User: What chemical problem does this site on a cystatin domain-containing protein from Janthinobacterium lividum pose for a 69-residue minibinder?

Target: MVGGLCLGSAAAAPSDGYCLMVGELAEGYARTMEAGGTEQDIKDYTKRNAPKRTKMPTNEEIKNELAKELLFENVARYVFTVKLDSKGARLVGYKKCLAGDFSY

Starting binder: SLRELIENLLKELEESGPHISSDELYERIREILKAYFESSGGDAEEIKEYEKELAEYFREVRRRRRRRR

Structure prediction before any mutation:
């Protein structure tokens, strides 16, 4: 659902647009948790739905994949640890992002 | 070359990358590169050989860093 996002500059300073996306990501993870999904289910789904590439990656592509991987894992870990409902997860994810907590 | 790509990548990540340990960084980069190779259509024998070469490069890089310090 959120796996198609290009995060080419995700390691840069947080913006309102970026952090709105992080809030939506947290909301989706909370909905998955309420439906009985696990943090590992999210990790597995994200890996299986990653875009396929036909050529060796550039350094920028590797950096972007690393940043995306860390973002997804840390947001999911937070949501599953604190067990926020979807509305709370969206707001808290956005606010923590603005504070710099999900910058990679 | 693969060695050149890895050395430049690690240098860039030390300057502006995430705050994670070097061992975790190596492990994650290794897995990302493996996924790219598998996505490009490599078969099981080619993937095994690629992983072997990649492990050798990372071992050499870590050995060089220890000699510097």
């Amino acid at each position: 659902m959120v796996g198609g996002l290009c995060l080419g500059s995700a390691a840069a300073a947080p913006s309102d647009g970026y952090c709105l996306m992080v809030g939506e990501l947290a909301e989706g993870y909370a909905r998955t948790m309420e439906a009985g999904g696990t943090e590992q289910d999210i990790k597995d789904y994200t890996k299986r739905n990653a875009p396929k590439r036909t050529k060796m990656p550039t350094n920028e592509e590797i950096k972007n994949e690393l940043a995306k991987e860390l973002l997804f894992e840390n947001v999911a870990r937070y949501v599953f640890t604190v067990k926020l409902d979807s509305k709370g997860a969206r707001l808290v994810g956005y606010k923590k992002c603005l504070a710099g907590d999900f910058s990679y | 070359s693969l060695r050149e790509l890895i050395e430049n990548l690690l240098k860039e990540l030390e300057e502006s990358g995430p705050h994670i340990s070097s061992d975790e960084l190596y492990e994650r980069i290794r897995e990302i590169l493996k996924a790219y190779f598998e996505s490009s259509g490599g078969d099981a024998e080619e993937i095994k050989e690629y992983e072997k070469e990649l492990a050798e490069y990372f071992r050499e890089v870590r050995r060089r860093r220890r000699r510097r310090r």

Expert: The site mixes oily and charged side chains. A target loop, Pro51 to Pro57, carries lysines, an arginine and a methionine. The adjoining helical stretch sets Ile62, Leu66 and Leu70 among Lys63 and several glutamates. A binder has to cover nonpolar surface without stranding those charges. All structures and binding effects here are computed estimates, untested by experiment.

User: Taking the start as the baseline, what does the swap R28N do? Binder Arg28, on helix 2, lies against target Leu66 and Leu70 and forms salt bridges with Glu69 and Glu73.

Expert: It is predicted to impair binding severely, and no reliable complex emerges. Short, neutral asparagine probably cannot both cover the leucines and pair with the glutamates.

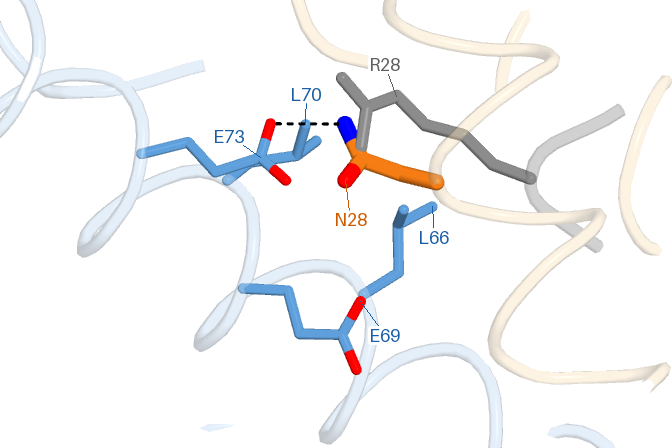
R28N near target Leu66, Glu69, Leu70 and Glu73, with the old side chain gray, the new one orange and target residues blue. Throughout, dashed lines are the polar contacts of just the one model drawn; the text goes by what most predictions agree on, which may be fewer bonds.

User: What about L5Q, A35G and S39D? Leu5, on helix 1, grazes target Pro57, Asn59 and Ile62. On helix 2, Ala35 has no lasting contact and Ser39 meets target Lys52.

Expert: This mutant is a better predicted binder and becomes the baseline. Gln5 hydrogen-bonds to target Asn59 and the Pro57 backbone. Gly35 brushes target Arg53, whose backbone bonds with binder Asp39 and Ser40. An acid plausibly suits this basic loop, though no swap is isolated.

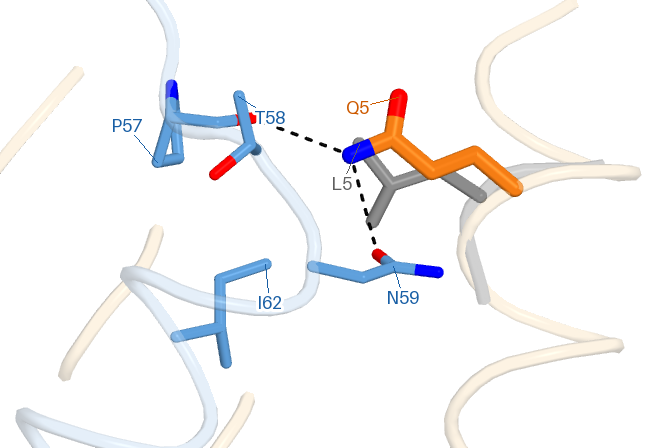
L5Q beside target Pro57, Asn59 and Ile62.

User: And E12L with L33M? Glu12 forms a salt bridge with target Lys63, while Leu33 sits against target Pro57 and Ile62.

Expert: The pair is predicted to improve binding, so both carry forward. Leu12 rests on target Asn59, Glu60 and Lys63, and Met33 adds Met56 to its partners. Binder Ser16 now hydrogen-bonds to Lys63, while Gln5 loses some bonds. Broader packing may outweigh the lost salt bridge.

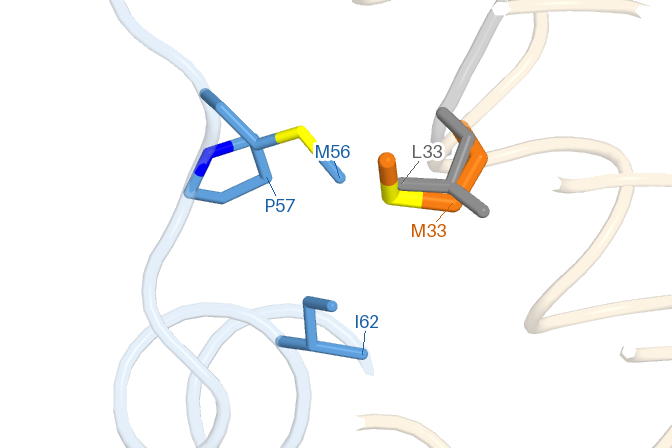
L33M beside target Met56, Pro57 and Ile62.

User: Suppose R28I replaces the arginine spanning the target's leucines and glutamates?

Expert: The result is a far poorer predicted binder, with no dependable placement. Isoleucine could suit the leucines but offers the glutamates nothing. The baseline stays.

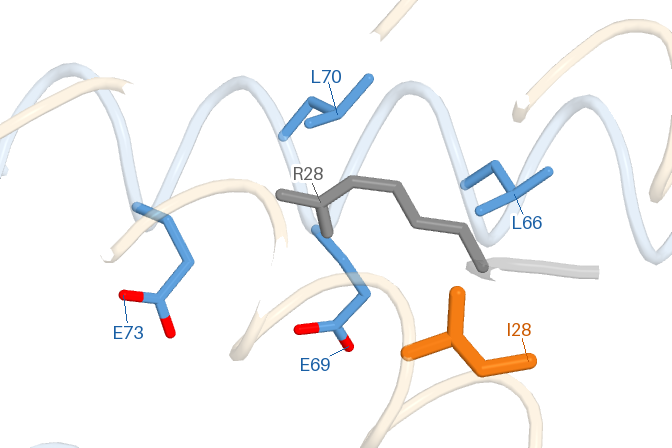
R28I near target Leu66, Glu69, Leu70 and Glu73.

User: How do L9T and D39N fare? Leu9, on helix 1, contacts target Asn59 and Ile62, and Asp39 contacts target Lys52.

Expert: They are predicted to impair binding sharply. Thr9 keeps both partners and hydrogen-bonds to Asn59, and Asn39 still meets Lys52. The contacts explain little, though less nonpolar bulk or the lost charge could matter.

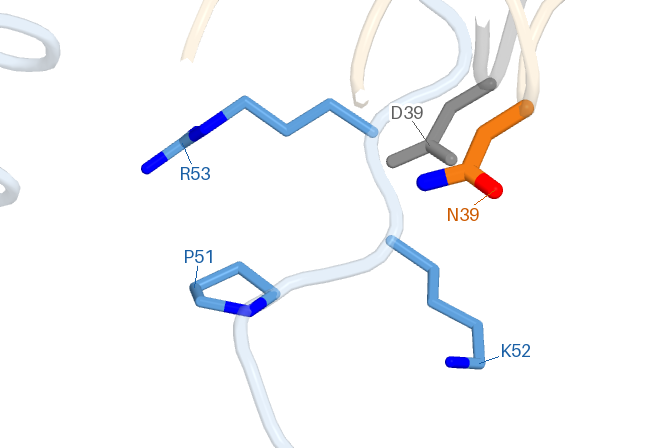
D39N beside target Pro51, Lys52 and Arg53.

User: What of L25Y with R28H? Leu25 just reaches target Leu66, beside Arg28 and its salt bridges.

Expert: This is a much poorer predicted binder. Tyr25 settles on Leu66, and His28 contacts both target leucines and hydrogen-bonds to Glu69 and Glu73. Mostly neutral histidine may be a weak substitute for a full charge, though the tyrosine could also contribute.

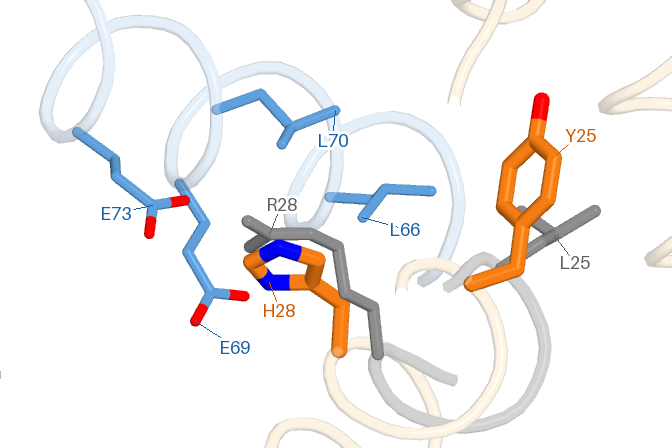
R28H and L25Y near target Leu66, Glu69, Leu70 and Glu73.

User: And L9W with M33S? Both old residues touch target Ile62; Leu9 also meets Asn59, and Met33 meets Met56 and Pro57.

Expert: Together they are predicted to impair binding greatly, leaving the complex uncertain. Tryptophan may crowd the patch, or serine may leave it uncovered.

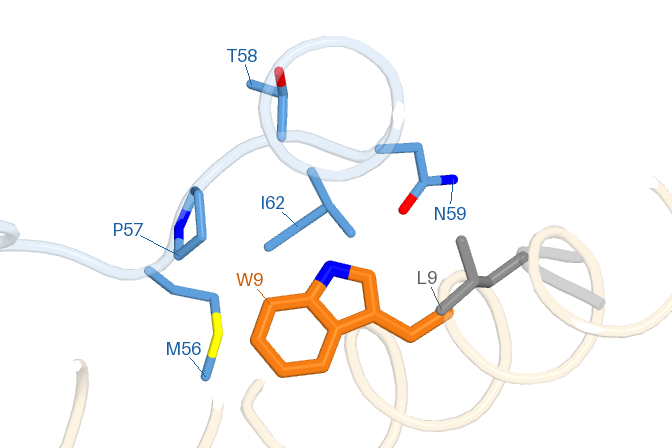
L9W near target Met56, Pro57, Asn59 and Ile62.

User: What happens with L9V and R28V, replacing the leucine on target Ile62 and the arginine paired with target Glu69 and Glu73?

Expert: The mutant is a far poorer predicted binder, without a trustworthy pose. Losing arginine may suffice to explain that, so Val9 cannot be judged separately.

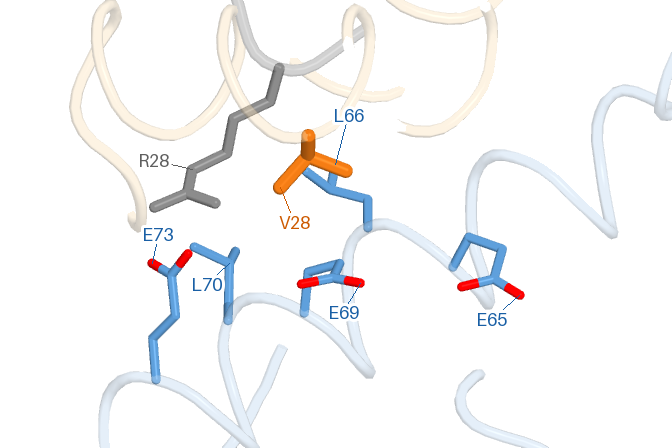
R28V near target Leu66, Glu69, Leu70 and Glu73.

User: How about R28G with E53D? Arg28 bridges the target glutamates, while binder Glu53, on helix 3, has no persistent target contact.

Expert: They are predicted to impair binding heavily, and the binder finds no clear position. Glycine, which removes the side chain and tends to loosen helices, is the likelier cause.

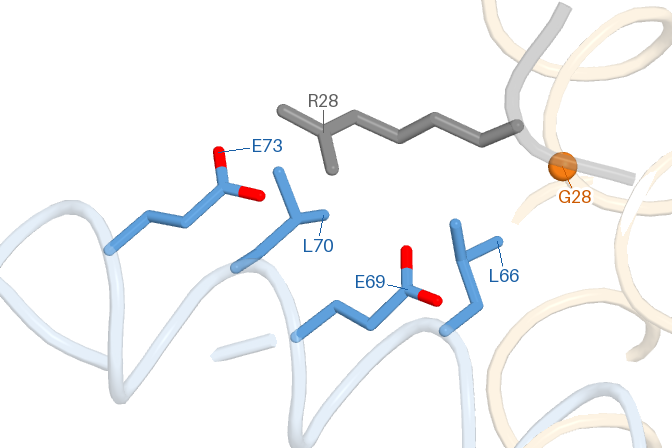
R28G laid onto the earlier design's pose, near target Leu66, Glu69, Leu70 and Glu73.

User: What about P18V and Y36F? Pro18, in a loop, covers target Leu66 and Leu70. Tyr36 lies along target Arg53, Lys55, Met56 and Pro57, hydrogen-bonding to the Met56 backbone.

Expert: This is a poorer predicted binder, so neither is kept. Val18 only skims the leucines. Phe36, lacking the hydroxyl, loses that bond and retains just Arg53 and Pro57. Either loss could be responsible.

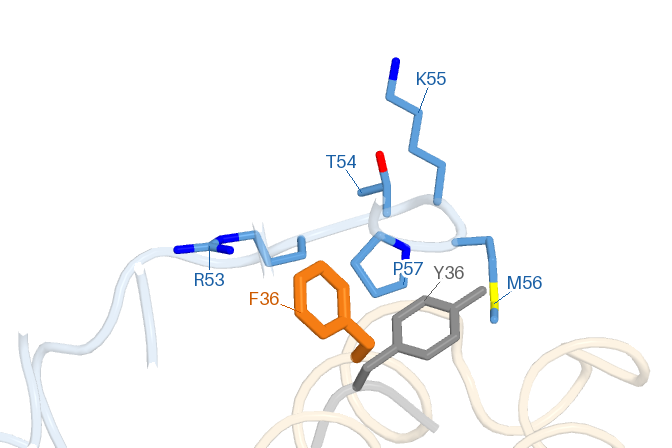
Y36F along the target loop from Arg53 to Pro57.

User: And R28W with Y50F? Arg28 holds its target leucines and glutamates, and Tyr50, on helix 3, touches target Met56.

Expert: The combination is predicted to impair binding substantially. Trp28 lies on target Glu65, Leu66 and Glu69 without salt bridges, while binder Ile32 and Phe50 lose their target contacts. Bulk apparently cannot replace charge, although both swaps may contribute.

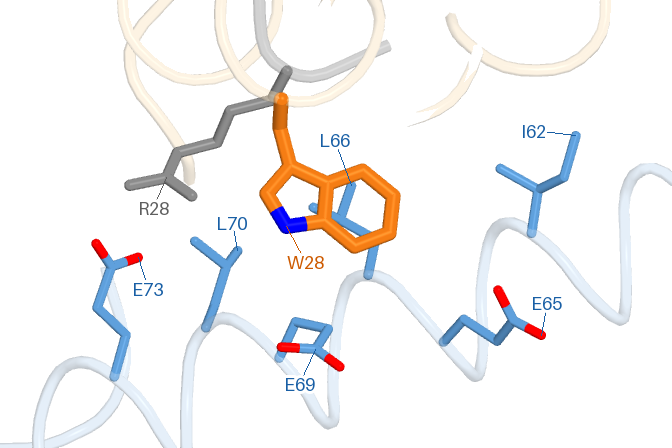
R28W near target Glu65, Leu66, Glu69 and Glu73.

User: What do N8D, E24L and Y50V do? Asn8 grazes target Asn59, Glu24 grazes Leu70, and Tyr50 meets Met56.

Expert: They make a much poorer predicted binder. Asp8 still brushes Asn59, but Leu24 and Val50 make no lasting target contact. Uncovering Met56 may matter, though these modest changes do not fully explain the drop.

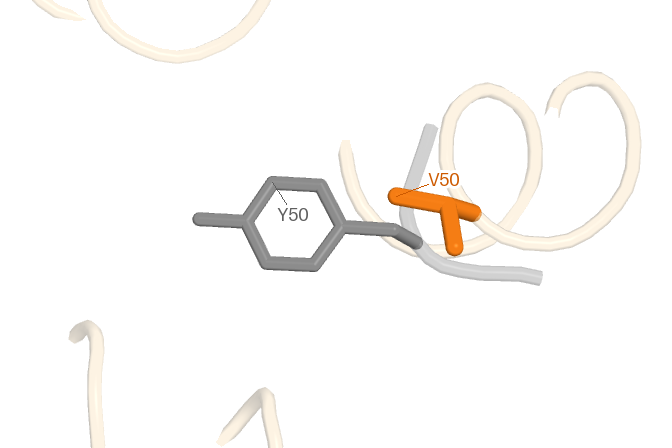
Y50V, with the old binder laid onto the new pose and no target residue close enough to draw.

User: How about Q5Y with I32L? Gln5 has a backbone hydrogen bond with target Asn59, and Ile32 rests on target Glu65, Leu66 and Glu69.

Expert: These are predicted to impair binding. Tyr5 gains target Met56, Ile62 and a bond to the Pro57 backbone, but Leu32 loses Leu66 and binder Tyr50 leaves Met56. The new packing may not repay those losses.

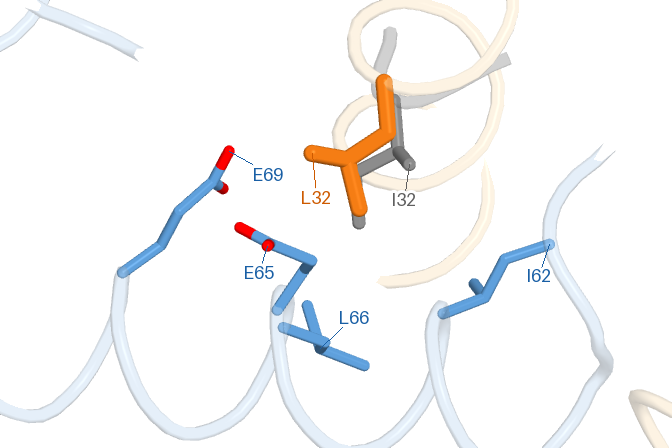
I32L near target Ile62, Glu65, Leu66 and Glu69.

User: And G17F, M33L and D43S? Loop residues Gly17 and Asp43 have no regular target partners, while Met33 covers target Met56, Pro57 and Ile62.

Expert: The mutant is a poorer predicted binder. Phe17 reaches target Lys63, Leu66, Ala67 and Leu70, but binder Pro18 loses both leucines. Leu33 only skims its patch, and Ser43 remains uninvolved. The new ring may simply displace useful packing.

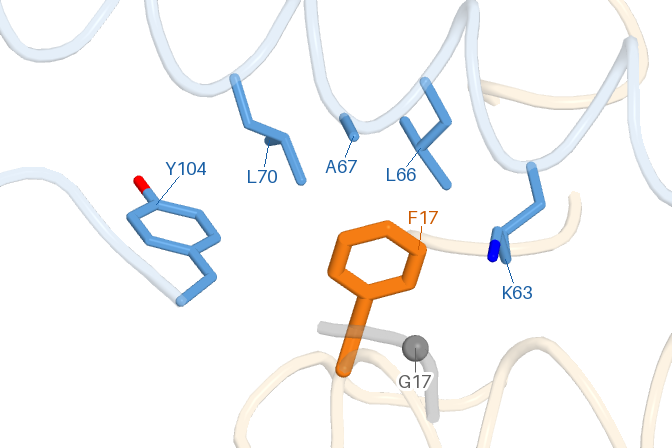
G17F near target Lys63, Leu66, Ala67 and Leu70.

User: What does R28G do alone, removing the side chain on target Leu66, Leu70, Glu69 and Glu73?

Expert: It is predicted to impair binding severely, with no convincing complex. This swap is therefore enough without E53D, presumably because packing and charge pairing vanish together.

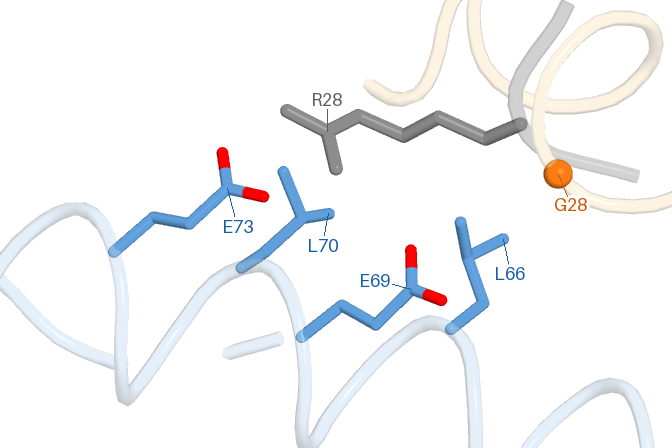
R28G laid onto the earlier design's pose, beside target Leu66, Glu69, Leu70 and Glu73.

User: What about E24W with M33T? Glu24 brushes target Leu70, and Met33 spans target Met56, Pro57 and Ile62.

Expert: A far poorer predicted binder results, with no reliable arrangement. Threonine may be too short and polar for that patch, but the tryptophan's effect cannot be separated.

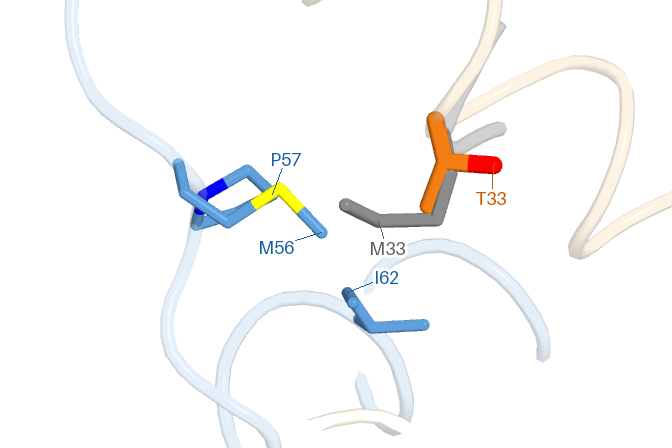
M33T near target Met56, Pro57 and Ile62.

User: And S40L? Ser40, on helix 2, touches target Thr54.

Expert: It is predicted to improve binding and joins the baseline. Leu40 spreads across target Thr54, Lys55 and Met56, and binder Asp39 gains a salt bridge with target Arg53. Binder Met33 and Tyr36 give up some loop contacts, but leucine's larger nonpolar surface probably compensates.

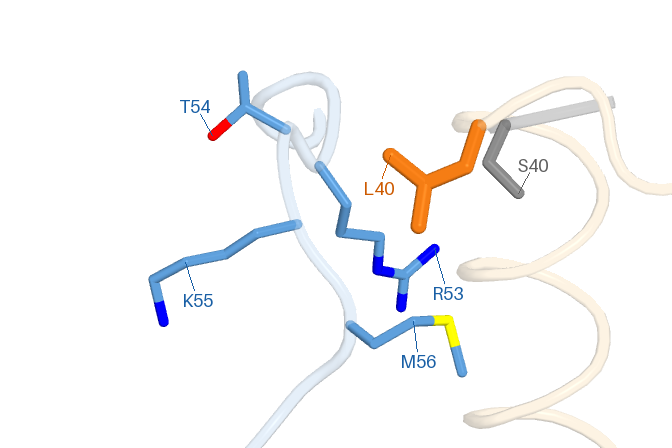
S40L beside target Arg53, Thr54, Lys55 and Met56.

User: How do L12Y and R69Q fare? Leu12 lies against target Asn59 and Lys63, while Arg69, at the binder's tail, has no stable target contact.

Expert: They give a better predicted binder, and both are kept. Tyr12 covers target Asn59, Glu60 and Lys63, although binder Gln5 and Ser16 lose hydrogen bonds. Gln69 stays off the target. A broad ring with a polar tip plausibly suits this polar surface, but its contribution is not isolated.

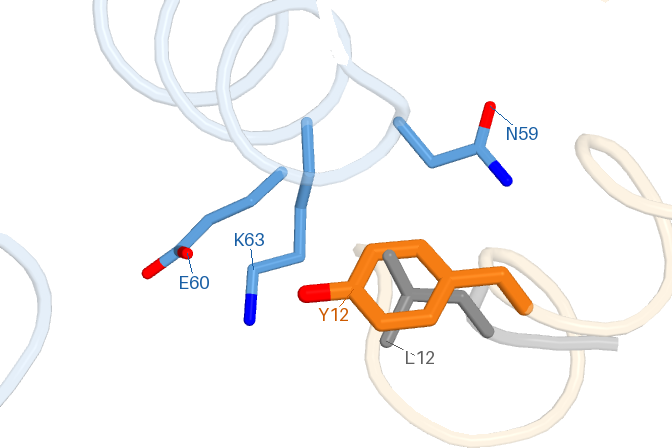
L12Y beside target Asn59, Glu60 and Lys63.

User: Which design comes out best overall?

Expert: That mutant, a far better predicted binder than the start, with a confidently modeled interface. It carries L5Q, E12Y, L33M, A35G, S39D, S40L and R69Q.

Final binder: SLREQIENLLKYLEESGPHISSDELYERIREIMKGYFEDLGGDAEEIKEYEKELAEYFREVRRRRRRRQ

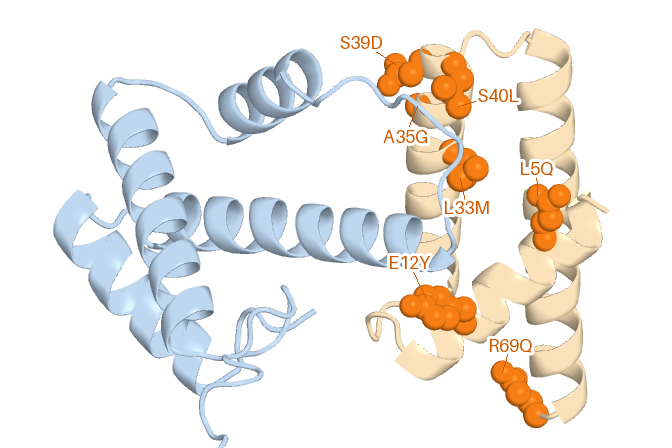
The final complex, with the target pale blue, the binder pale orange and side chains that differ from the start as orange spheres.

User: So what does this target want from a binder?

Expert: The predictions most clearly favor binder Arg28, whose long chain covers target Leu66 and Leu70 while its charge pairs with Glu69 and Glu73. Every mutant replacing it is a much poorer predicted binder.

Along the target loop, they favor a nonpolar side chain such as binder Leu40 reaching Met56. Evidence from combined swaps also supports binder Asp39 beside target Lys52 and Arg53, and Tyr36 for packing and hydrogen bonding. On the same evidence, binder Leu9 and Met33 suit target Ile62, Pro18 and Ile32 suit Leu66, and Tyr12 suits Asn59, Glu60 and Lys63.

The predictions argue against losing the charge at binder position 28 and, more tentatively, against small polar residues at 9 or 33, replacing Tyr50, or adding large rings that displace existing packing.